Q: The target is a DUF4440 domain-containing protein from Actinomycetota: MGEPDRDAALLIAEQRLQEAQRNGDVAELDRLLDDRLVAIGPDGTRFSKADDLEGYRSGGSVVDELTQESLESLVVGTTGVTFVVCRVTGRFGGVPLTARLRYTRTWAFGADVGWRIVAAQLTVVG

The starting binder is a nanobody, numbered sequentially along its chain: QVQLQESGGGLVQAGGSLRLSCAKSGRTSKIKIIGWFRQAPGKEREFVAAINLFFGVPNYADSVKGRFTILRDKGMNTAYLQMNSLEPEDTAVYYCAANENPFGPVEEMEFWGQGTQVTVSS

Predicted starting complex, target first:
């Protein structure tokens, strides 16, 4: 896959991720998250792919609305980065949440698997 | 093990104010959500306000927005619910509640206080 094809594929992967989050689609999240994922929460704590999936699997993370407000991307070889602002409404840890979240997601491209997320950091912007 | 203790309830006239406190003790360093629920006689327990410490964002039930404010100490030993412009419909037992996992599978919160009565007279 050439570099322009990787750019388009990255944007598609980001939209697949957001749709999977909207639907609590654990199987799709499992395909899009690398097993080695390190995520940093807005409070600075680290969480894993397993932590994220269990939140959706258990019903502890429920997204009622997820609206993308902005998306920018960068591809350098087989590394991709998406910069996203989303507004989320849902229930997390048993309580309602409404927030605007800014993400930086780092993706790695593999010929067999496509783009998978290897690192992420999120911040609350409103 | 986390223990929660409410205080500050009582009788107040409509239009008045109260401040509820929730003291936390035990192993509290893992708490990621702390909030307030209430239950009026014959009704289901309902969400009032919470702060998700993982996100740093407070959230409120529509019925209390603009009137109630959730506050906390920087050290996270005590959380507060400031209740202004109280109405008779706010009469209930108020419970402090907490979770350690911001993504936890909760039909109910993991830890609950014993409750404090708030009565608003007309």
């Amino acid at each position: 896959m050439g570099e322009p094809d990787r750019d388009a594929a990255l944007l598609i992967a980001e939209q697949r991720l957001q749709e999977a989050q909207r639907n609590g689609d654990v199987a799709e999240l499992d395909r899009l998250l690398d097993d080695r994922l390190v995520a940093i929460g807005p409070d600075g704590t680290r969480f894993s792919k397993a932590d994220d999936l269990e939140g959706y699997r258990s019903g502890g993370s429920v997204v009622d609305e997820l609206t993308q407000e902005s998306l920018e991307s960068l591809v350098v070889g087989t590394t991709g980065v998406t910069f996203v602002v989303c507004r989320v409404t849902g229930r997390f840890g048993g309580v309602p949440l409404t927030a605007r979240l800014r993400y930086t997601r780092t993706w790695a491209f593999g010929a067999d698997v496509g783009w998978r997320i290897v690192a992420a950091q999120l911040t609350v912007v409103g | 093990q986390v223990q929660l203790q409410e205080s500050g309830g009582g009788l107040v006239q409509a239009g008045g104010s109260l401040r509820l406190s929730c003291a936390k003790s035990g192993r509290t360093s893992k708490i990621k959500i702390i909030g307030w629920f209430r239950q009026a006689p014959g009704k289901e327990r309902e969400f009032v306000a919470a702060i998700n410490l993982f996100f740093g964002v407070p959230n409120y039930a529509d019925s209390v927005k603009g009137r109630f404010t959730i506050l906390r100490d920087k050290g996270m030993n005590t959380a507060y619910l400031q209740m202004n412009s109280l109405e008779p419909e706010d009469t209930a037992v108020y419970y402090c509640a907490a979770n350690e996992n911001p993504f936890g599978p909760v039909e109910e919160m993991e830890f609950w206080g014993q409750g404090t009565q708030v009565t608003v007279s007309s």

Where do they meet?

A: The binder's F54 and F55, in CDR2, lie against the target's P42–D43 loop and nearby hydrophobic residues. Its CDR1 residue K32 forms a salt bridge with target D43, while CDR3 reaches target F47, S58 and the G93–G94 loop. All structures and binding outcomes here are computed, not measured.

Q: Gain, loss or no change from K32H with I33L?

A: No change is predicted, so the start remains the incumbent. In CDR1, H32 trades the salt bridge with target D43 for a hydrogen bond to T45. L33 still touches target G93 but leaves V95, which the binder's N52 and V57 now reach. These exchanges may roughly cancel.

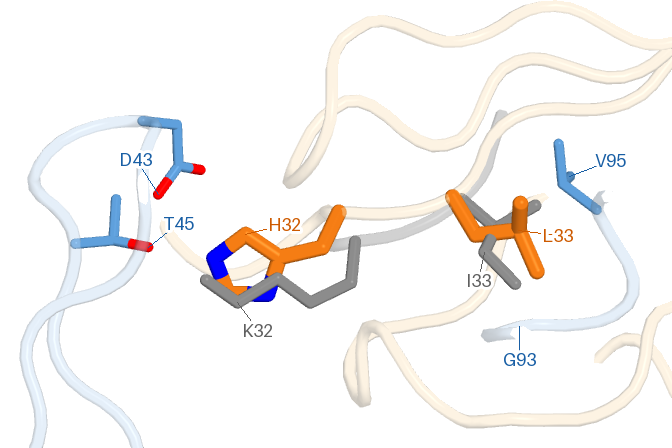
K32H and I33L near target D43, T45, G93 and V95, with old side chains gray, new ones orange and target residues blue. Only one of the repeated predictions is pictured each time, with dashes for its possible hydrogen bonds; a bond that most other predictions lack is treated as absent in the text.

Q: Can I order F55W with F103H without worrying about losing binding?

A: No, predicted binding drops sharply, and the variant cannot be placed reliably. F55 had nestled among target P42, F92, L97, L101 and V124, and F103, in CDR3, against target F47. Tryptophan may be too bulky or histidine too polar; the pair leaves this open.

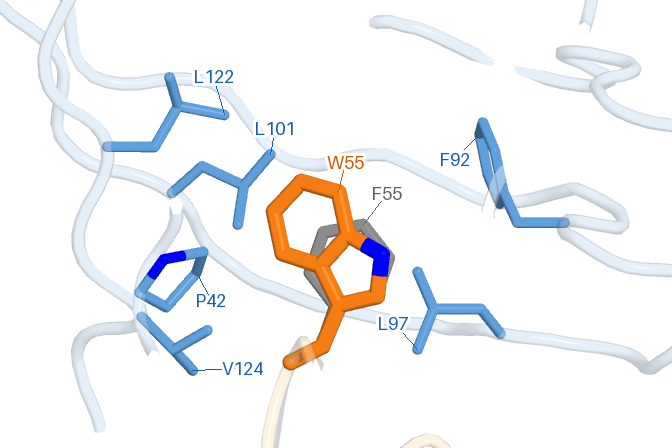
F55W with target P42, F92, L97, L101, L122 and V124.

Q: Evaluate the effect of P58T on affinity.

A: Predicted affinity increases, and this becomes the incumbent. The CDR2 proline had no steady contact, and threonine only grazes target V95. The binder's N52 gains a hydrogen bond to the target's F92 backbone and contact with V95, although K32 loses its salt bridge. Removing proline's constraint may let CDR2 settle differently.

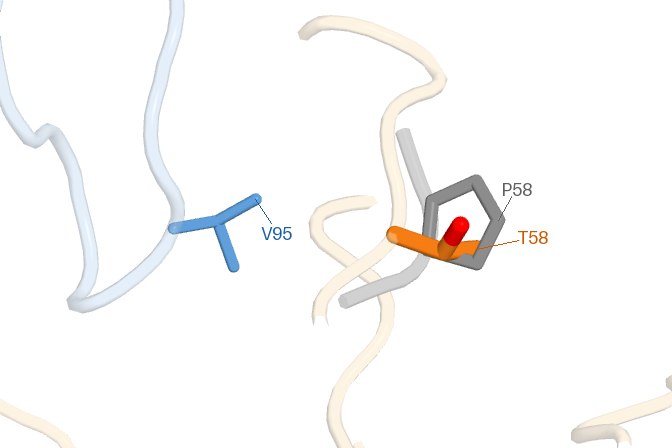
P58T beside target V95.

Q: Gain, loss or no change from I33V with F103W?

A: A large predicted loss. The shorter V33 touches target V95 instead of G93. W103 keeps target F47 and reaches G55, but gives up the phenylalanine's contacts with D51 and D52. The larger ring may fit poorly, though valine could also contribute.

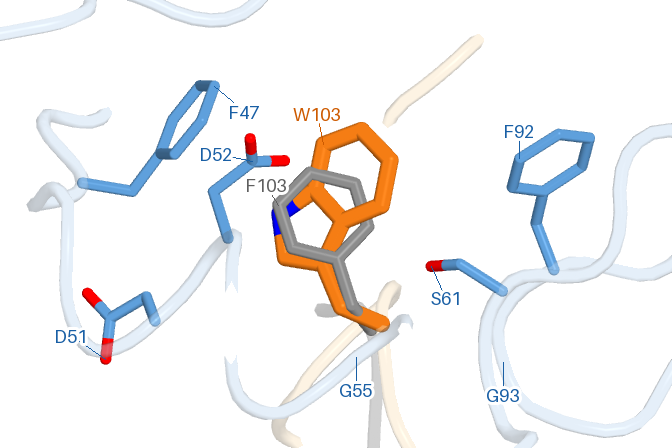
F103W among target F47, D51, D52, G55 and F92.

Q: Is F103S with G104R safe to order?

A: No, binding is expected to fall steeply. Serine hydrogen-bonds to target S61 but abandons F47, D51 and D52. The neighboring G104 had skimmed target G60, G93 and G94; arginine brushes only G93. A small polar group probably cannot replace the ring, and arginine may crowd the loop.

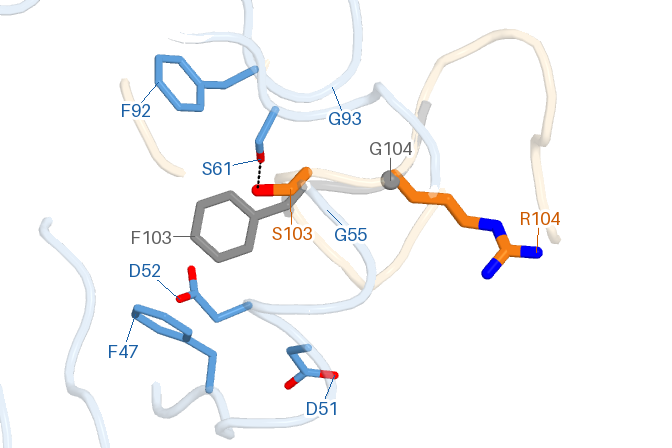
F103S and G104R near target F47, D51, D52, S61 and G93.

Q: Evaluate L53A with F54M.

A: Predicted affinity increases, making this the incumbent. In CDR2, A53 only grazes target D43, as leucine did, and M54 keeps the phenylalanine's contacts with G41, P42, D43 and F47. The binder's K32 regains its D43 salt bridge and hydrogen-bonds to T45, while F55 reaches target L122. Smaller or more flexible hydrophobic side chains may seat the loop better, but neither substitution is isolated.

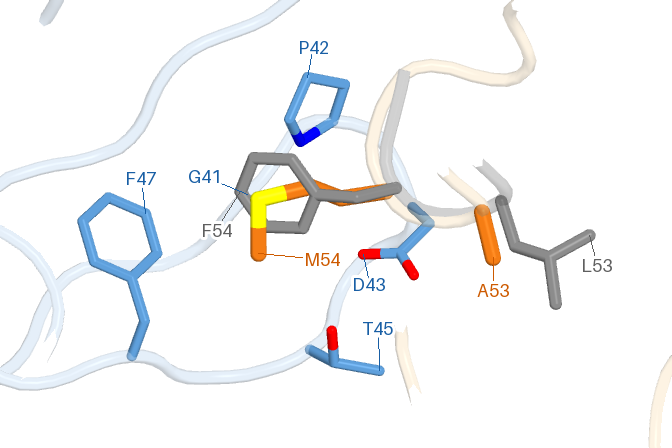
L53A and F54M beside target G41, P42, D43, T45 and F47.

Q: Gain, loss or no change from I33R with V57F?

A: A large predicted loss, with no trustworthy binding arrangement. I33 had rested on target G93, and V57, in CDR2, on target V95. Both replacements are bulkier and one is charged, so either might disrupt the fit.

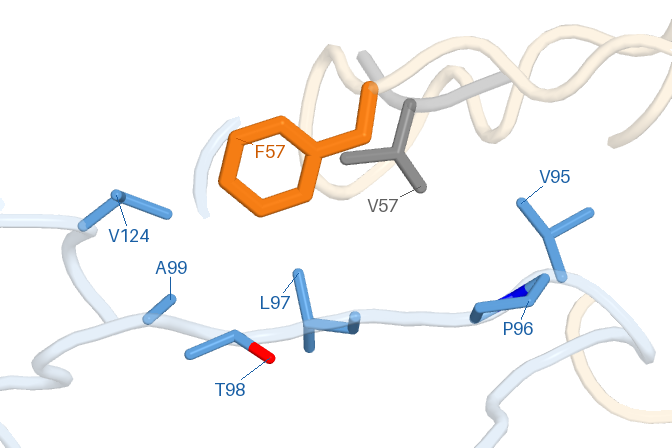
V57F with target V95, P96, L97 and V124.

Q: Can I order F103N with G104N without risking binding?

A: No, predicted binding is much weaker. N103 leaves target F47, D51, D52 and F92, instead touching G59 and hydrogen-bonding to the S58 and G60 backbones. N104 holds no steady contact. The binder shifts, and its K32 loses target D43 and T45. The new polar bonds apparently fail to compensate.

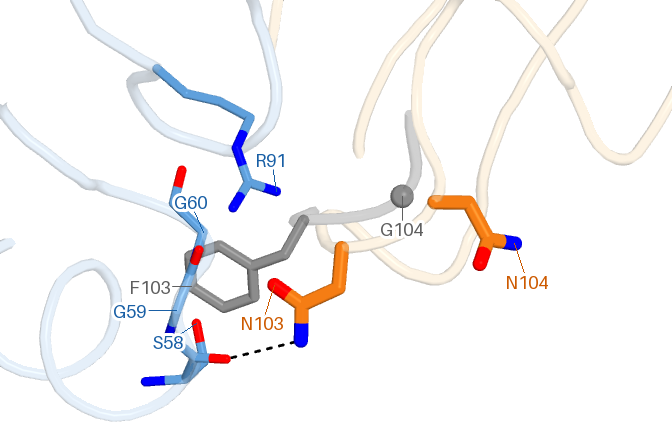
F103N and G104N near target S58, G59, G60 and R91.

Q: What do N52L and P105K together do to affinity?

A: Predicted affinity decreases greatly. L52 touches target F92 and V95, but its side chain cannot make asparagine's hydrogen bond to the F92 backbone. In CDR3, K105 keeps proline's contacts with target S58 and G60, adding G59 and a hydrogen bond to the S58 backbone. The binder's K32 loses its polar bonds too, so forfeited bonds may outweigh the new one.

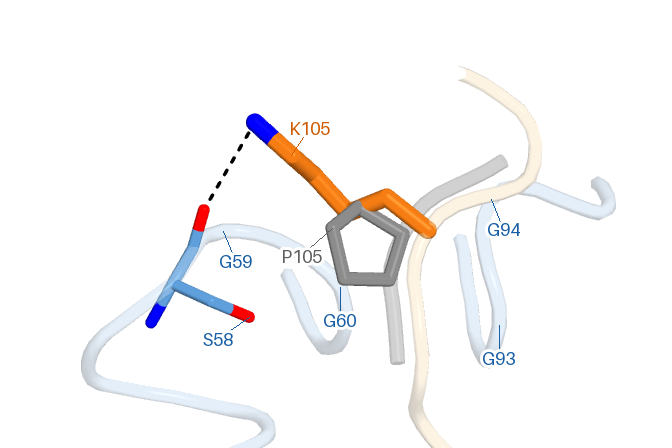
P105K near target S58, G59, G60, G93 and G94.

Q: Gain, loss or no change from M54K?

A: A large predicted loss, and no dependable pose emerges. Methionine had lain against target G41, P42, D43 and F47. Lysine is similarly long and flexible, so the likely problem is burying a charge where methionine and phenylalanine both fit, even with acidic D43 nearby.

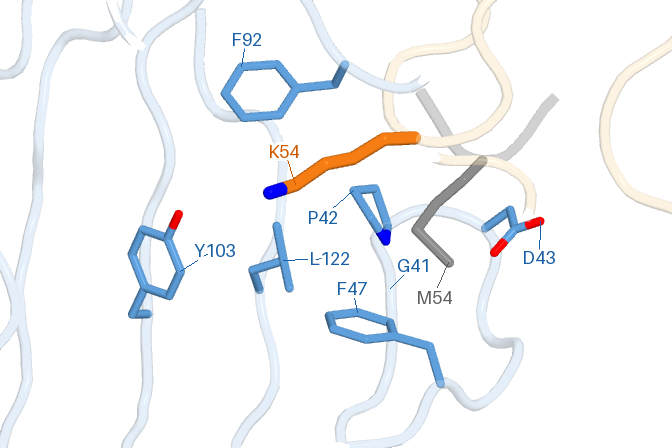
M54K, overlaid on the earlier pose, with target G41, P42, D43 and F47.

Q: Can I order F103I and expect binding to hold?

A: No, it is predicted to drop sharply. Isoleucine keeps target F47 but loses D51, D52 and F92, and the binder's N101 loses its hydrogen bond to the D51 backbone. This lone substitution suggests that hydrophobicity is insufficient here: phenylalanine's flat shape and reach seem to matter.

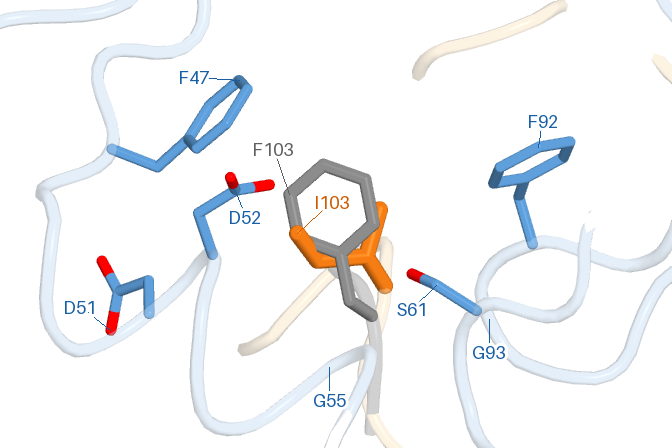
F103I among target F47, D51, D52 and F92.

Q: Evaluate N52M with P102W.

A: Modelled affinity decreases greatly. M52 touches target V95 and L97 but lacks the hydrogen bond to F92. In CDR3, where proline skimmed target F47, F92 and G93, W102 makes a backbone hydrogen bond with G93. The binder shifts, pulling M54 off target F47 and F55 off F92 and L122. That disturbed packing may explain the drop, whichever substitution causes it.

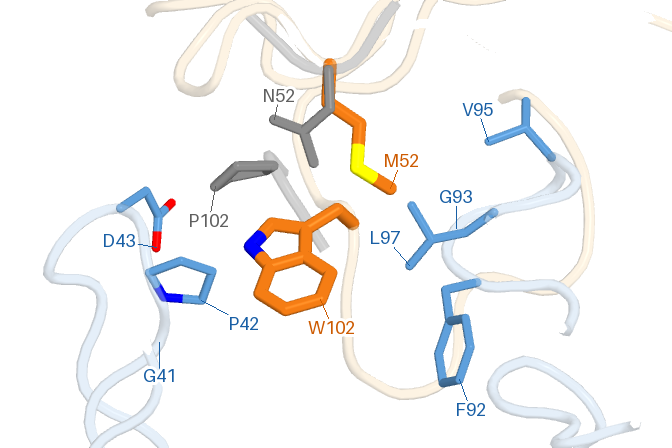
N52M and P102W near target P42, F92, G93, V95 and L97.

Q: Gain, loss or no change from I33L with P105N?

A: A predicted gain, and a new incumbent. L33 touches target G93 as isoleucine did. N105 stays against target G60 and hydrogen-bonds to the S58 backbone. The binder's V106 gains a backbone hydrogen bond with target G93 and contact with G94, while F103 leaves D51 and D52. Better backbone pairing may help, but lysine also bonded to S58 in a much poorer variant, so that bond guarantees nothing.

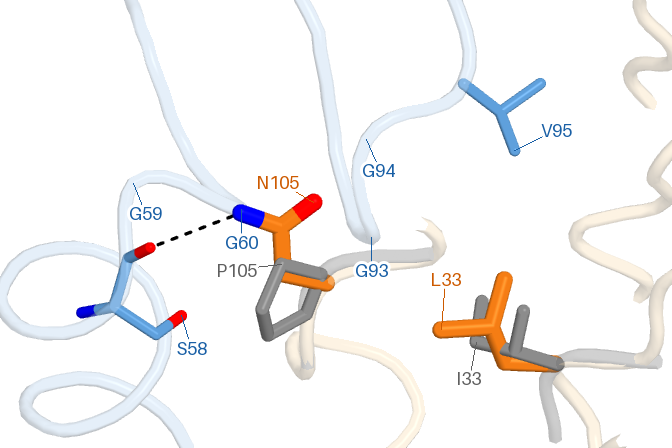
I33L and P105N near target S58, G60, G93 and G94.

Q: Can I order N59L with F103R without losing binding?

A: No, a steep drop is predicted. In CDR2, L59 touches target P96 just as asparagine did. R103 gives up target F47 and F92 and merely brushes E54, G55 and S58. Lost aromatic packing is the likelier cause, though leucine is not tested alone.

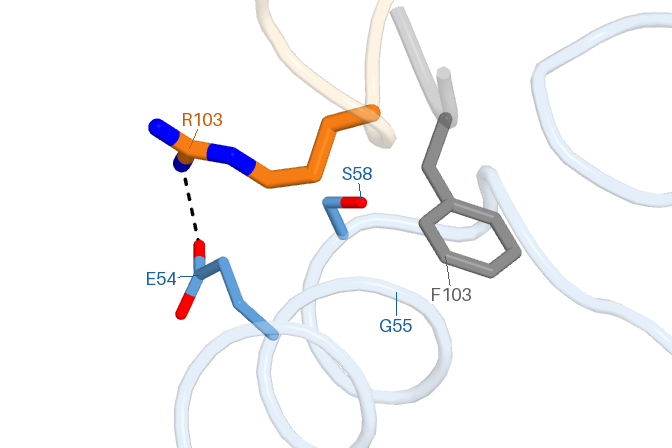
F103R near target E54, G55 and S58.

Q: Evaluate the effect of G104P.

A: Predicted affinity decreases greatly. Glycine had lightly touched target S58, G60, G93 and G94. Proline meets target E54 instead, and the binder's V106 loses its G93 hydrogen bond and G94 contact. CDR3 probably needs glycine's small size or backbone freedom here.

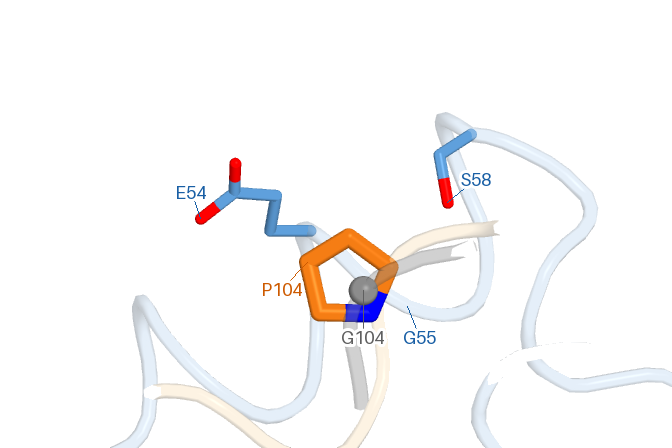
G104P beside target E54, G55 and S58.

Q: Gain, loss or no change from K32H with G104P?

A: A large predicted loss. H32 touches target T45 without lysine's polar bonds, though the binder's K30 takes these over. P104 now meets target G93 and forms a backbone hydrogen bond with G94, while the binder's N52 switches its bond from F92 to G93. Proline is the likelier culprit, since it is damaging alone and K32H appeared in a neutral variant.

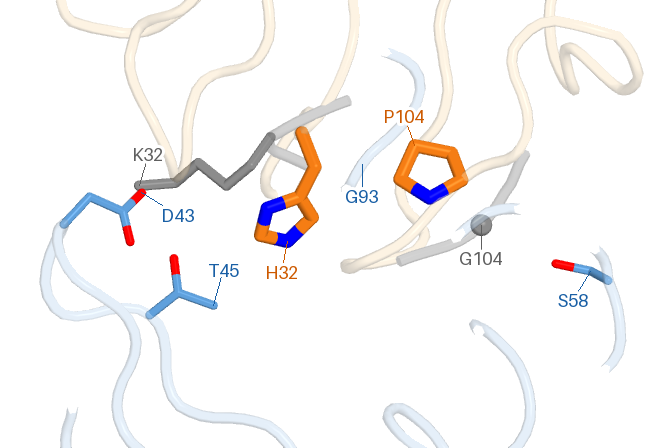
K32H and G104P near target D43, T45, S58 and G93.

Q: Which design comes out best?

A: The one carrying I33L, L53A, F54M, P58T and P105N. It is predicted to bind far better than the start, with a confidently modelled interface.

Its sequence is: QVQLQESGGGLVQAGGSLRLSCAKSGRTSKIKLIGWFRQAPGKEREFVAAINAMFGVTNYADSVKGRFTILRDKGMNTAYLQMNSLEPEDTAVYYCAANENPFGNVEEMEFWGQGTQVTVSS

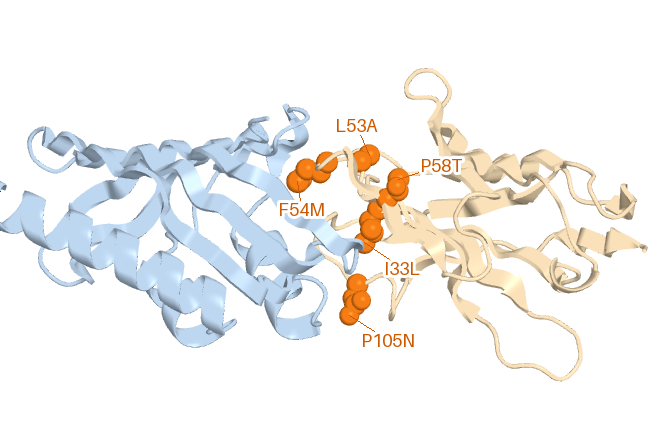
The final complex, with the target pale blue, the binder pale orange and side chains that differ from the start as orange spheres.

Q: What does this target want from a binder?

A: The predictions favor a hydrophobic center: methionine at binder position 54 against target G41, P42 and F47, phenylalanine at 55 against P42, F92, L97 and L122, and phenylalanine at 103 against F47 and F92. Modest aliphatic side chains at binder positions 33 and 57 cover target G93 and V95.

Around that center, they favor polar bonds, largely to the target's backbone: binder N52 to F92, N101 to D51, N105 to S58 and V106's backbone to G93. Binder K32 pairs with target D43 and T45, though its salt bridge appears dispensable. Glycine suits binder position 104, and threonine beats proline at 58.

The clearest things to avoid in the binder are lysine at 54, isoleucine at 103 and proline at 104, each predicted to be damaging alone. Every other replacement tried for F103, hydrophobic replacements for N52 and larger rings at 55, 57 or 102 also fare badly, but only in pairs, so those warnings are less certain.